Client: The target is an imm11 family protein from unclassified Snodgrassella: SFDFYRCCGFIVISPRLATLLSSYKDFLKDVQLLDANVVINGQNHSGFKALNILRMLSCIDVDKSDSEPLLANLPDSPLWFTKIVFKQNIVEDFCMARCQESEEHIVMSDKLRQFFIENNIKGIDL
The starting minibinder is: MDKISFRFEDEDGEIFIVEIERISEKTIQITIISSSSSSSSSVSDLLKKLMRDDILYLLPERR

Structure prediction before any mutation:
């Protein structure tokens, strides 16, 4: 089993990872840990936590990225990206955030990556 | 927050309805309903089917 499940529409983590992250104060400025009540075909499964990422970070360089409006006839529609170039001078101190330019894309800091590696977190390629 | 609902089809053609609802300030409910109630898949196996593998990025630390 994994510790980190980045799923369509939600992020669920194991009790082990939840315990580790509960002591990581910089992480808790960006992300809310929620109890996750997982119900599968009417059966409840407990013990999971969910991540609610609160931090929004302007991090995609839209001018250097390849994107198009999601709806070709509505040029103000949300963008979809075929190539993402990140801004080079991001000075904001963060651990995990959603991209303001495209909210489905999630970014994490190298500090958080090292924390995951040190604790052998499964379910994410680092 | 209101309920979010979407449909997912796995590689075998099985349809899953996924519903996500904030039921209190500290709790969300994730409801997964499959087209086959006879499935014996574990929770971990079902969650793995719903995973996306291309949307988590690493940004370099500032100097």
């Amino acid at each position: 089993s994994f510790d980190f499940y980045r799923c369509c529409g939600f992020i669920v983590i194991s009790p082990r990872l939840a315990t580790l992250l509960s002591s990581y104060k910089d992480f808790l400025k960006d992300v809310q840990l929620l109890d996750a009540n997982v119900v599968i075909n009417g059966q409840n499964h407990s013990g999971f936590k969910a991540l609610n990422i609160l931090r929004m970070l302007s991090c995609i360089d839209v001018d250097k990225s390849d994107s198009e409006p999601l709806l070709a006839n509505l040029p103000d529609s949300p963008l979809w990206f075929t190539k993402i170039v990140f801004k080079q001078n991001i000075v904001e101190d963060f651990c995990m955030a959603r991209c303001q330019e495209s909210e489905e894309h999630i970014v994490m800091s190298d500090k958080l990556r090292q924390f995951f590696i040190e604790n052998n977190i499964k379910g994410i390629d680092l | 927050m209101d309920k979010i609902s979407f449909r997912f089809e796995d590689e075998d053609g099985e349809i899953f309805i996924v519903e996500i609802e904030r039921i209190s300030e500290k709790t969300i409910q994730i409801t997964i309903i499959s087209s086959s109630s006879s499935s014996s898949s574990s929770v971990s196996d079902l969650l793995k089917k719903l995973m996306r593998d291309d949307i988590l990025y690493l940004l370099p630390e500032r100097r």

Consultant: All structures and binding outcomes here are computational predictions, not measurements.

Client: What happens with the binder replacements V to A at position 18, K to N at position 26, Q to N at position 29 and V to I at position 43?

Consultant: Binder V43, in the helix, touches target I40, H45 and F48. The variant is predicted to bind more weakly. I43 adds target V38, but binder L47 loses F48, possibly through crowding. The starting design remains the template.

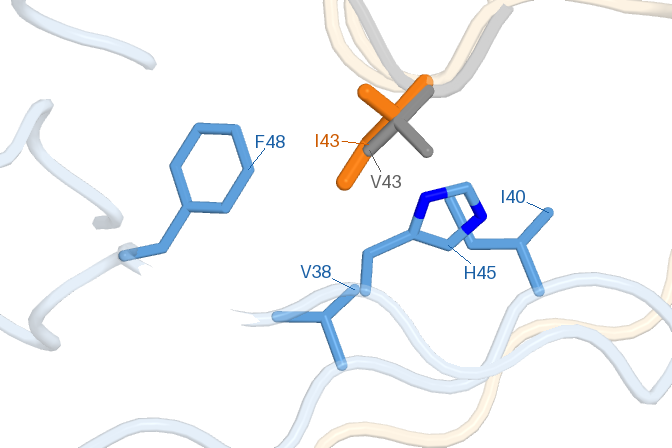
V to I at position 43 near target I40 and F48, with the old side chain gray, the new orange and the target blue. These views use one predicted model apiece and draw its polar contacts as dashes; the text follows the consensus of the predictions, so the two can differ.

Client: And F to I at position 6, Q to N at position 29, L to I at position 50 and M to D at position 51?

Consultant: Binder L50 meets target C7, C8 and F10, while M51 covers F2 and Y5. The predicted effect is negative. The pose shifts and I50 keeps only C7, perhaps because its branched shape fits less well.

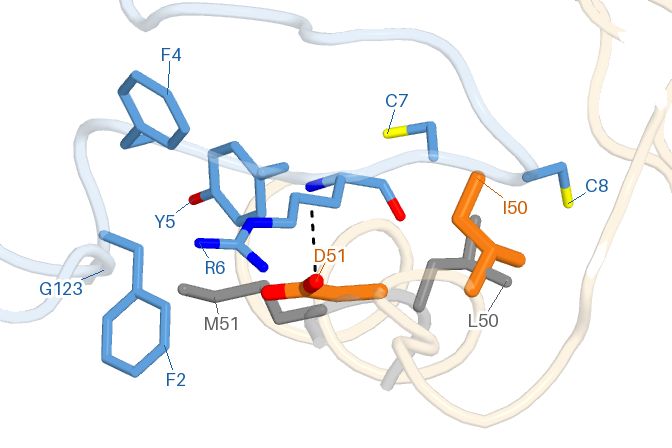
M to D at position 51 and L to I at position 50, near target R6 and C7.

Client: Consider K to Y at position 48, M to W at position 51, L to V at position 58 and E to P at position 61.

Consultant: Binder K48 and M51 touch target F2; E61 hydrogen-bonds to target K111. Predicted binding weakens. Neither new aromatic ring holds F2, and P61 loses the bond, so several losses may contribute.

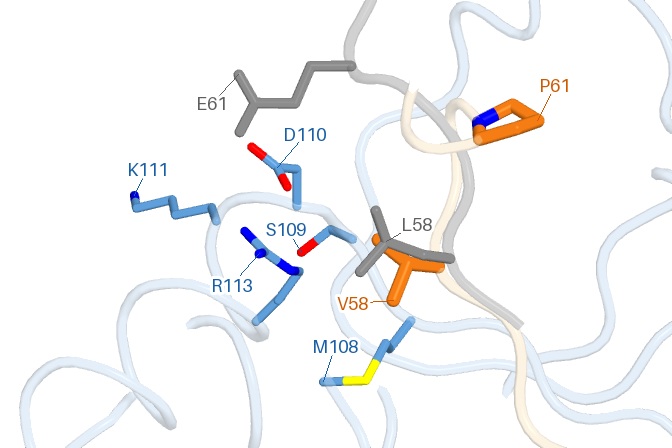
L to V at position 58 and E to P at position 61, near target D110 and K111.

Client: What about F to Y at position 6, I to S at position 28, L to R at position 50 and E to Q at position 61?

Consultant: Binder I28 pairs its strand backbone with target D35 and N37 and rests against A36 and A50. The predicted effect is strongly negative, with no reliable binding arrangement. Polar replacements at the hydrophobic positions 28 and 50 are plausible causes.

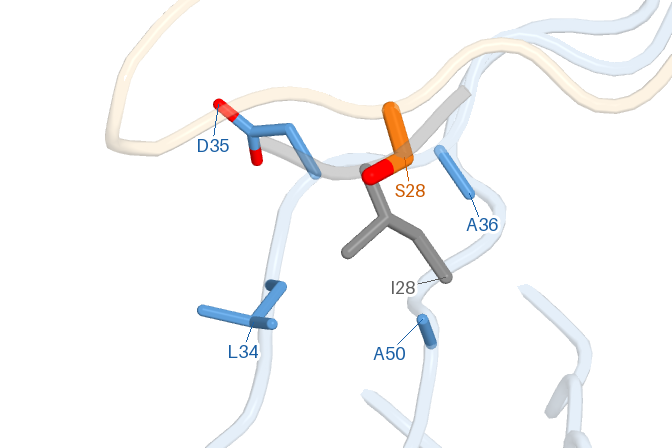
I to S at position 28, near target A36 and A50.

Client: Take I to E at position 20, L to F at position 47, I to F at position 55 and L to Q at position 58.

Consultant: Binder L47 lies against target Y5, F10 and F48. Predicted binding is essentially unchanged. F47 reaches target C7, V12 and V38, but lost F10 contacts may offset that. The template stays.

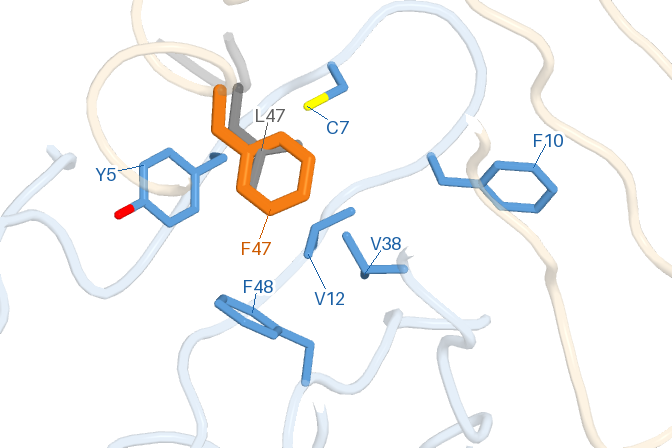
L to F at position 47, among target Y5, V12 and F48.

Client: And T to Y at position 27, K to M at position 48, Y to A at position 57 and L to W at position 58?

Consultant: Binder Y57, in the tail, touches target I84, F86 and H105. This variant is predicted to bind more weakly. The tail moves toward target C8 and F10, perhaps because alanine cannot replace the anchoring ring.

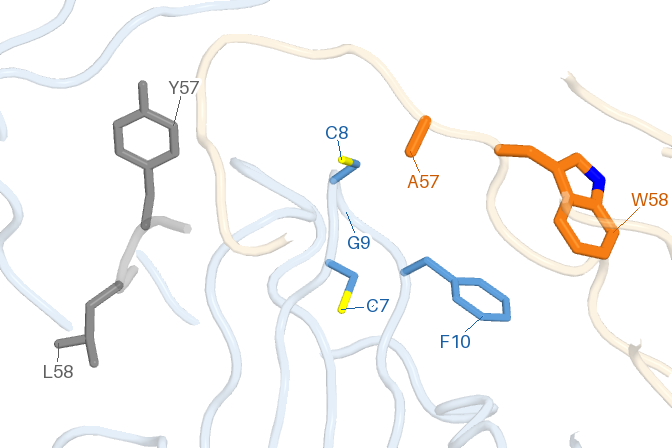
Y to A at position 57 and L to W at position 58 near target C8 and F10, with the old binder overlaid on the new pose.

Client: How about F to W at position 6, I to L at position 32, L to H at position 58 and R to K at position 62?

Consultant: Binder I32 pairs with target V39 and N41 and touches I40. The predicted effect is neutral. L32, similarly sized and hydrophobic, preserves these contacts, which may explain the tolerance.

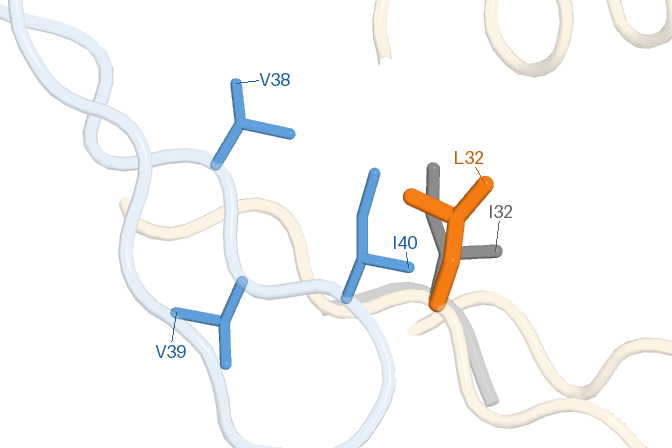
I to L at position 32, beside target V39 and I40.

Client: Consider K to Q at position 48, M to E at position 51, D to E at position 54 and L to S at position 56.

Consultant: Binder K48 touches target F2, M51 touches F2 and Y5, and L56 meets I106, M108 and I124. The variant is predicted to bind more tightly and becomes the template. Q48 spans F2 and Y5, E51 lies against R6, and the tail relocates toward C8 and G9. Removing leucine may release the tail, though no replacement is isolated.

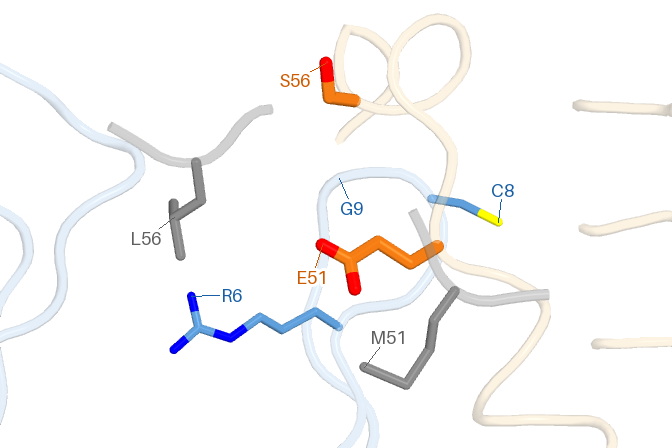
L to S at position 56 and M to E at position 51 near target R6 and C8, with the old binder overlaid on the new pose.

Client: What of T to Y at position 27, S to H at position 44, Q to L at position 48 and E to R at position 51?

Consultant: Binder S44 hydrogen-bonds to target F2 and Y5; E51 adjoins R6. Predicted binding drops sharply. H44 keeps those bonds, but R51 only grazes R6, possibly repelled by its like charge.

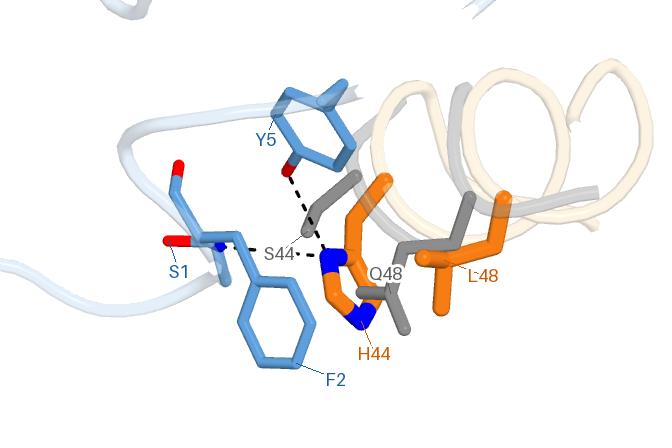
S to H at position 44 and Q to L at position 48, beside target F2 and Y5.

Client: And I to W at position 32, V to D at position 43, I to S at position 55 and S to Y at position 56?

Consultant: Binder I32 and V43 both touch target I40. The predicted effect is severely negative, leaving the complex uncertain. Burying a charge at position 43 is probably costly, and tryptophan may not fit.

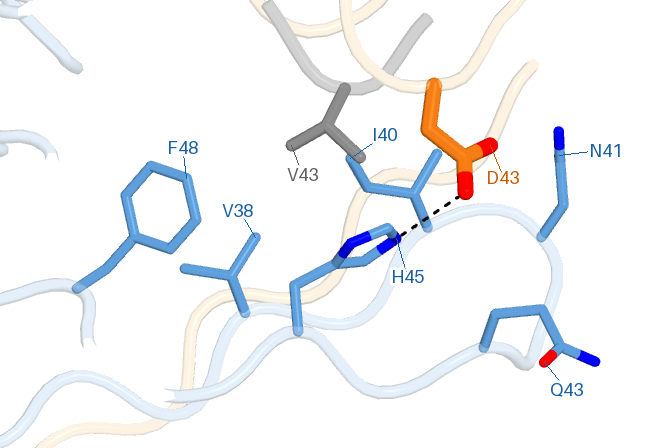
V to D at position 43, near target I40 and F48.

Client: Take E to M at position 25, I to S at position 28, S to D at position 37 and E to P at position 61.

Consultant: Binder I28 now contacts target F10 and L34. The variant is predicted to bind far more weakly, without a dependable pose. Serine at position 28 again accompanies a collapse, suggesting this site needs hydrophobic bulk.

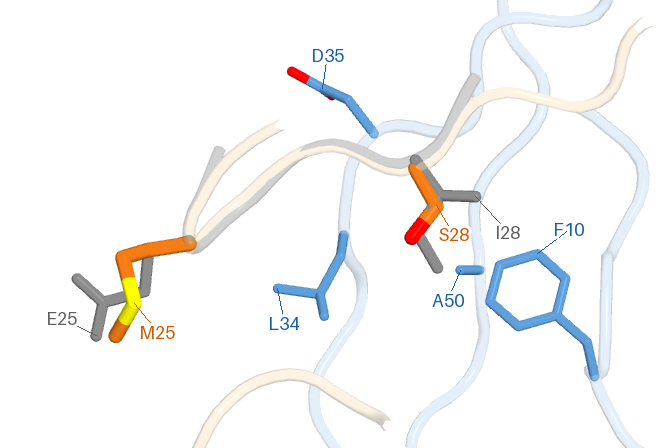
I to S at position 28 and E to M at position 25, near target F10 and L34.

Client: How about E to T at position 25, I to A at position 32, E to S at position 51 and L to E at position 59?

Consultant: Binder I32 covers target I40, and L59 covers F10. Predicted binding is much weaker. The pose shifts, both contacts vanish, and E59 approaches the like-charged target D110. These costs probably outweigh the new hydrogen bonds from S51 to target R6.

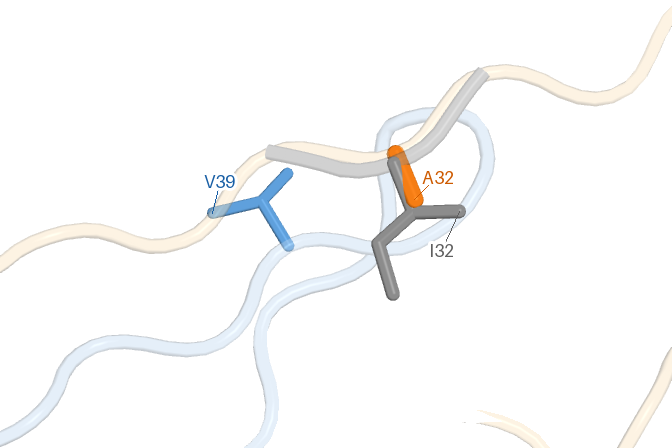
I to A at position 32 beside target V39, with the old binder overlaid on the new pose.

Client: And L to D at position 47, L to A at position 50, L to S at position 59 and R to W at position 62?

Consultant: These binder leucines touch target Y5, F48, C7 and F10; R62 forms a salt bridge with E103. The predicted effect is strongly negative. The binder shifts and W62 finds target F86, apparently poor compensation for the lost hydrophobic contacts.

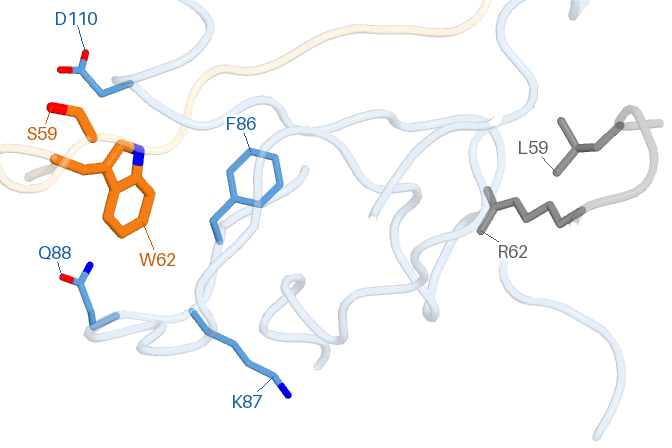
R to W at position 62 and L to S at position 59 near target F86 and D110, with the old binder overlaid on the new pose.

Client: Consider I to F at position 28, V to S at position 43, K to N at position 49 and R to F at position 62.

Consultant: Binder I28 meets target F10 and L34, while V43 meets I40, H45 and F48. Predicted binding falls steeply, and no trustworthy arrangement emerges. Phenylalanine may be too bulky here, or serine too small and polar.

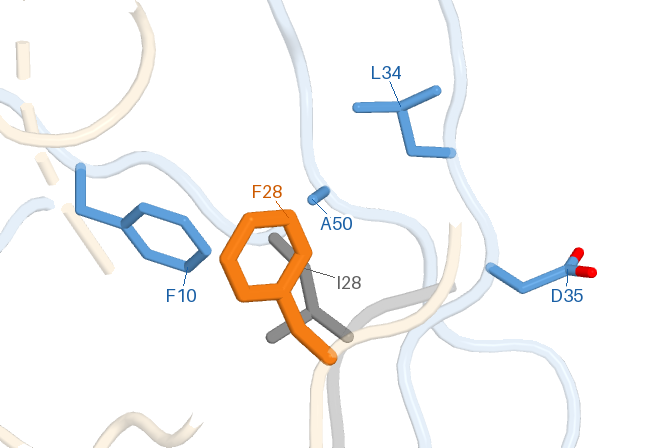
I to F at position 28, near target F10 and L34.

Client: What about I to V at position 30, T to I at position 31, L to F at position 47 and E to Q at position 61?

Consultant: Binder I30 touches target F10 and pairs with N37 and V39. The predicted effect is negligible, so the template stays. V30 retains these contacts, and F47 again reaches target V12 and V38, suggesting both sites accept some hydrophobic variation.

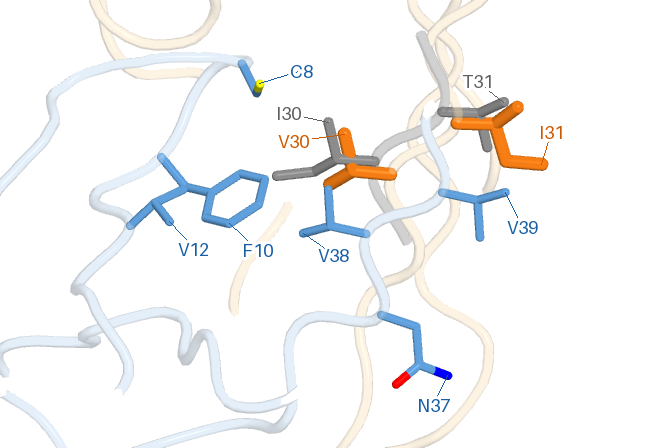
I to V at position 30 and T to I at position 31, near target F10 and V39.

Client: And I to L at position 20, Q to K at position 48, S to P at position 56 and P to K at position 60?

Consultant: Binder Q48 spans target F2 and Y5. The variant is predicted to bind more weakly. K48 loses Y5, and binder R62 loses its salt bridge to target E103; either may matter.

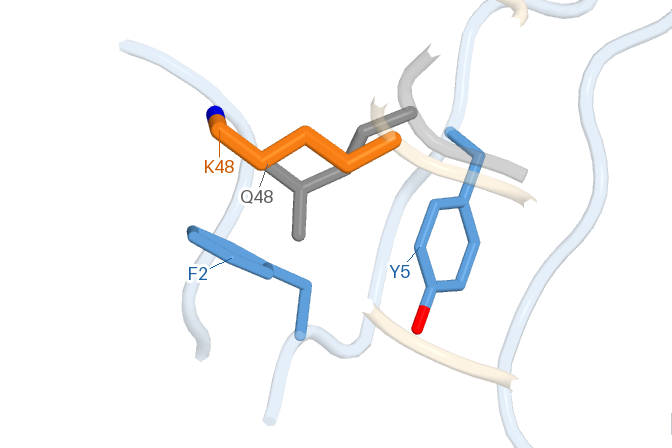
Q to K at position 48, beside target F2 and Y5.

Client: Take V to L at position 18, V to I at position 43, E to D at position 51 and P to R at position 60.

Consultant: Binder V43 sits against target I40, H45 and F48; E51 touches R6. The predicted effect is strongly negative. Yet I43 keeps its partners, while D51 and R60 form salt bridges with target R6 and E103, the latter in place of binder R62. The contacts leave this drop unexplained.

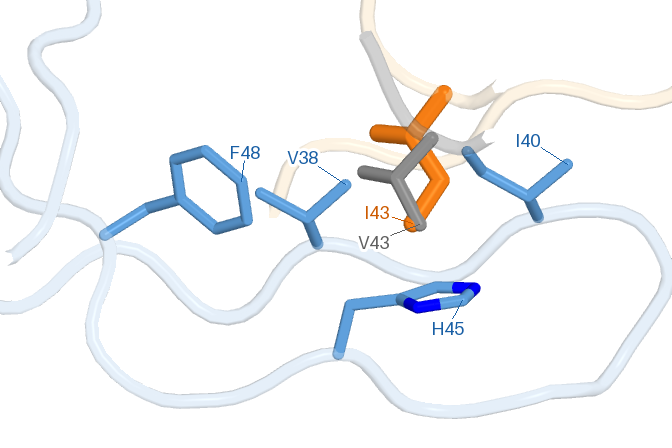
V to I at position 43, among target I40, H45 and F48.

Client: How about I to N at position 33, E to Q at position 51, P to L at position 60 and R to P at position 62?

Consultant: Binder P60 has no lasting contact, while R62 pairs with target E103. Predicted binding stays about level, and the template is kept. L60 settles against target F10, A50 and N52, perhaps balancing the lost salt bridge and binder L59's departure from F10.

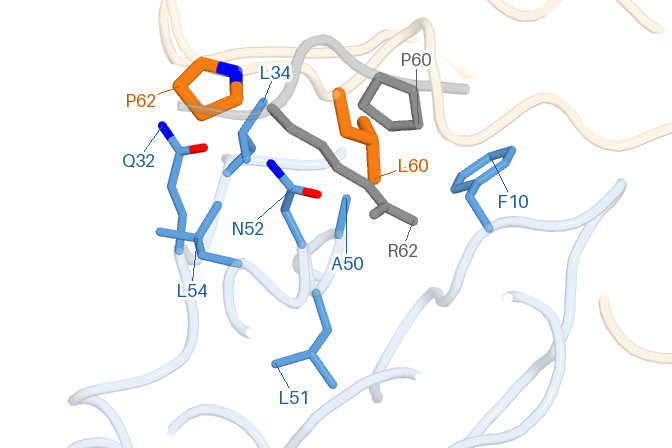
R to P at position 62 and P to L at position 60, near target F10 and N52.

Client: And K to N at position 26, S to G at position 37, S to N at position 38 and P to L at position 60?

Consultant: Binder K26 pairs with target D35; the other three lack stable contacts. The predicted effect is positive, making this the template. N26 keeps the pairing, G37 hydrogen-bonds to target N41, and L60 again covers F10, A50 and N52. Binder S56 and Y57 gain bonds to target C8 and E103. Leucine may anchor the tail, but the credit belongs to the combination.

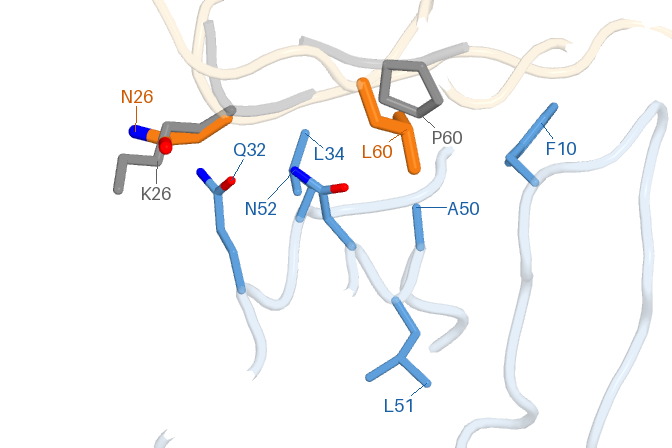
P to L at position 60 and K to N at position 26, near target F10, A50 and N52.

Client: Which design is best overall, and what does this target want?

Consultant: The latest template, predicted to bind far more tightly than the start, with a confidently modelled interface: MDKISFRFEDEDGEIFIVEIERISENTIQITIISSSGNSSSSVSDLLQKLERDEISYLLLERR

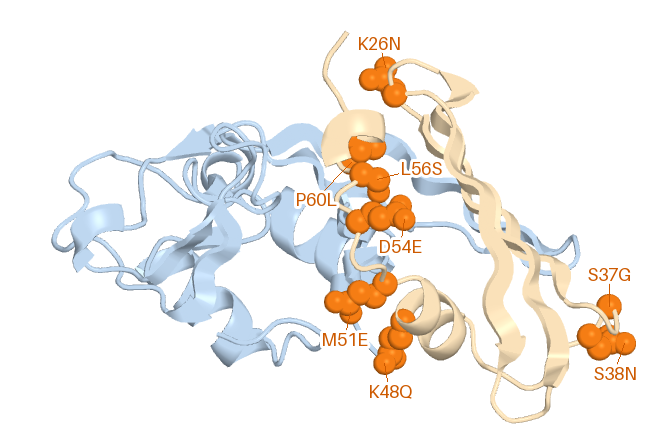
The final complex, with the target pale blue, the binder pale orange and side chains differing from the start as orange spheres.

Consultant: The predictions favor a binder strand whose backbone pairs with target D35, N37, V39 and N41, with medium-sized aliphatic side chains at positions 28, 30 and 32. In the helix, they favor valine at 43, leucine or phenylalanine at 47 and leucine at 50, covering target I40, F48, Y5 and C7. Polar binder S44 and Q48 suit target F2 and Y5, and E51 suits R6. The preferred tail places S56 beside target C8, Y57 beside E103, and L60 against F10 and A50.

Although replacements come in groups, the predictions argue against polar residues at binder positions 28, 43, 47 and 50, very small or bulky ones at 32, and a positive charge facing target R6.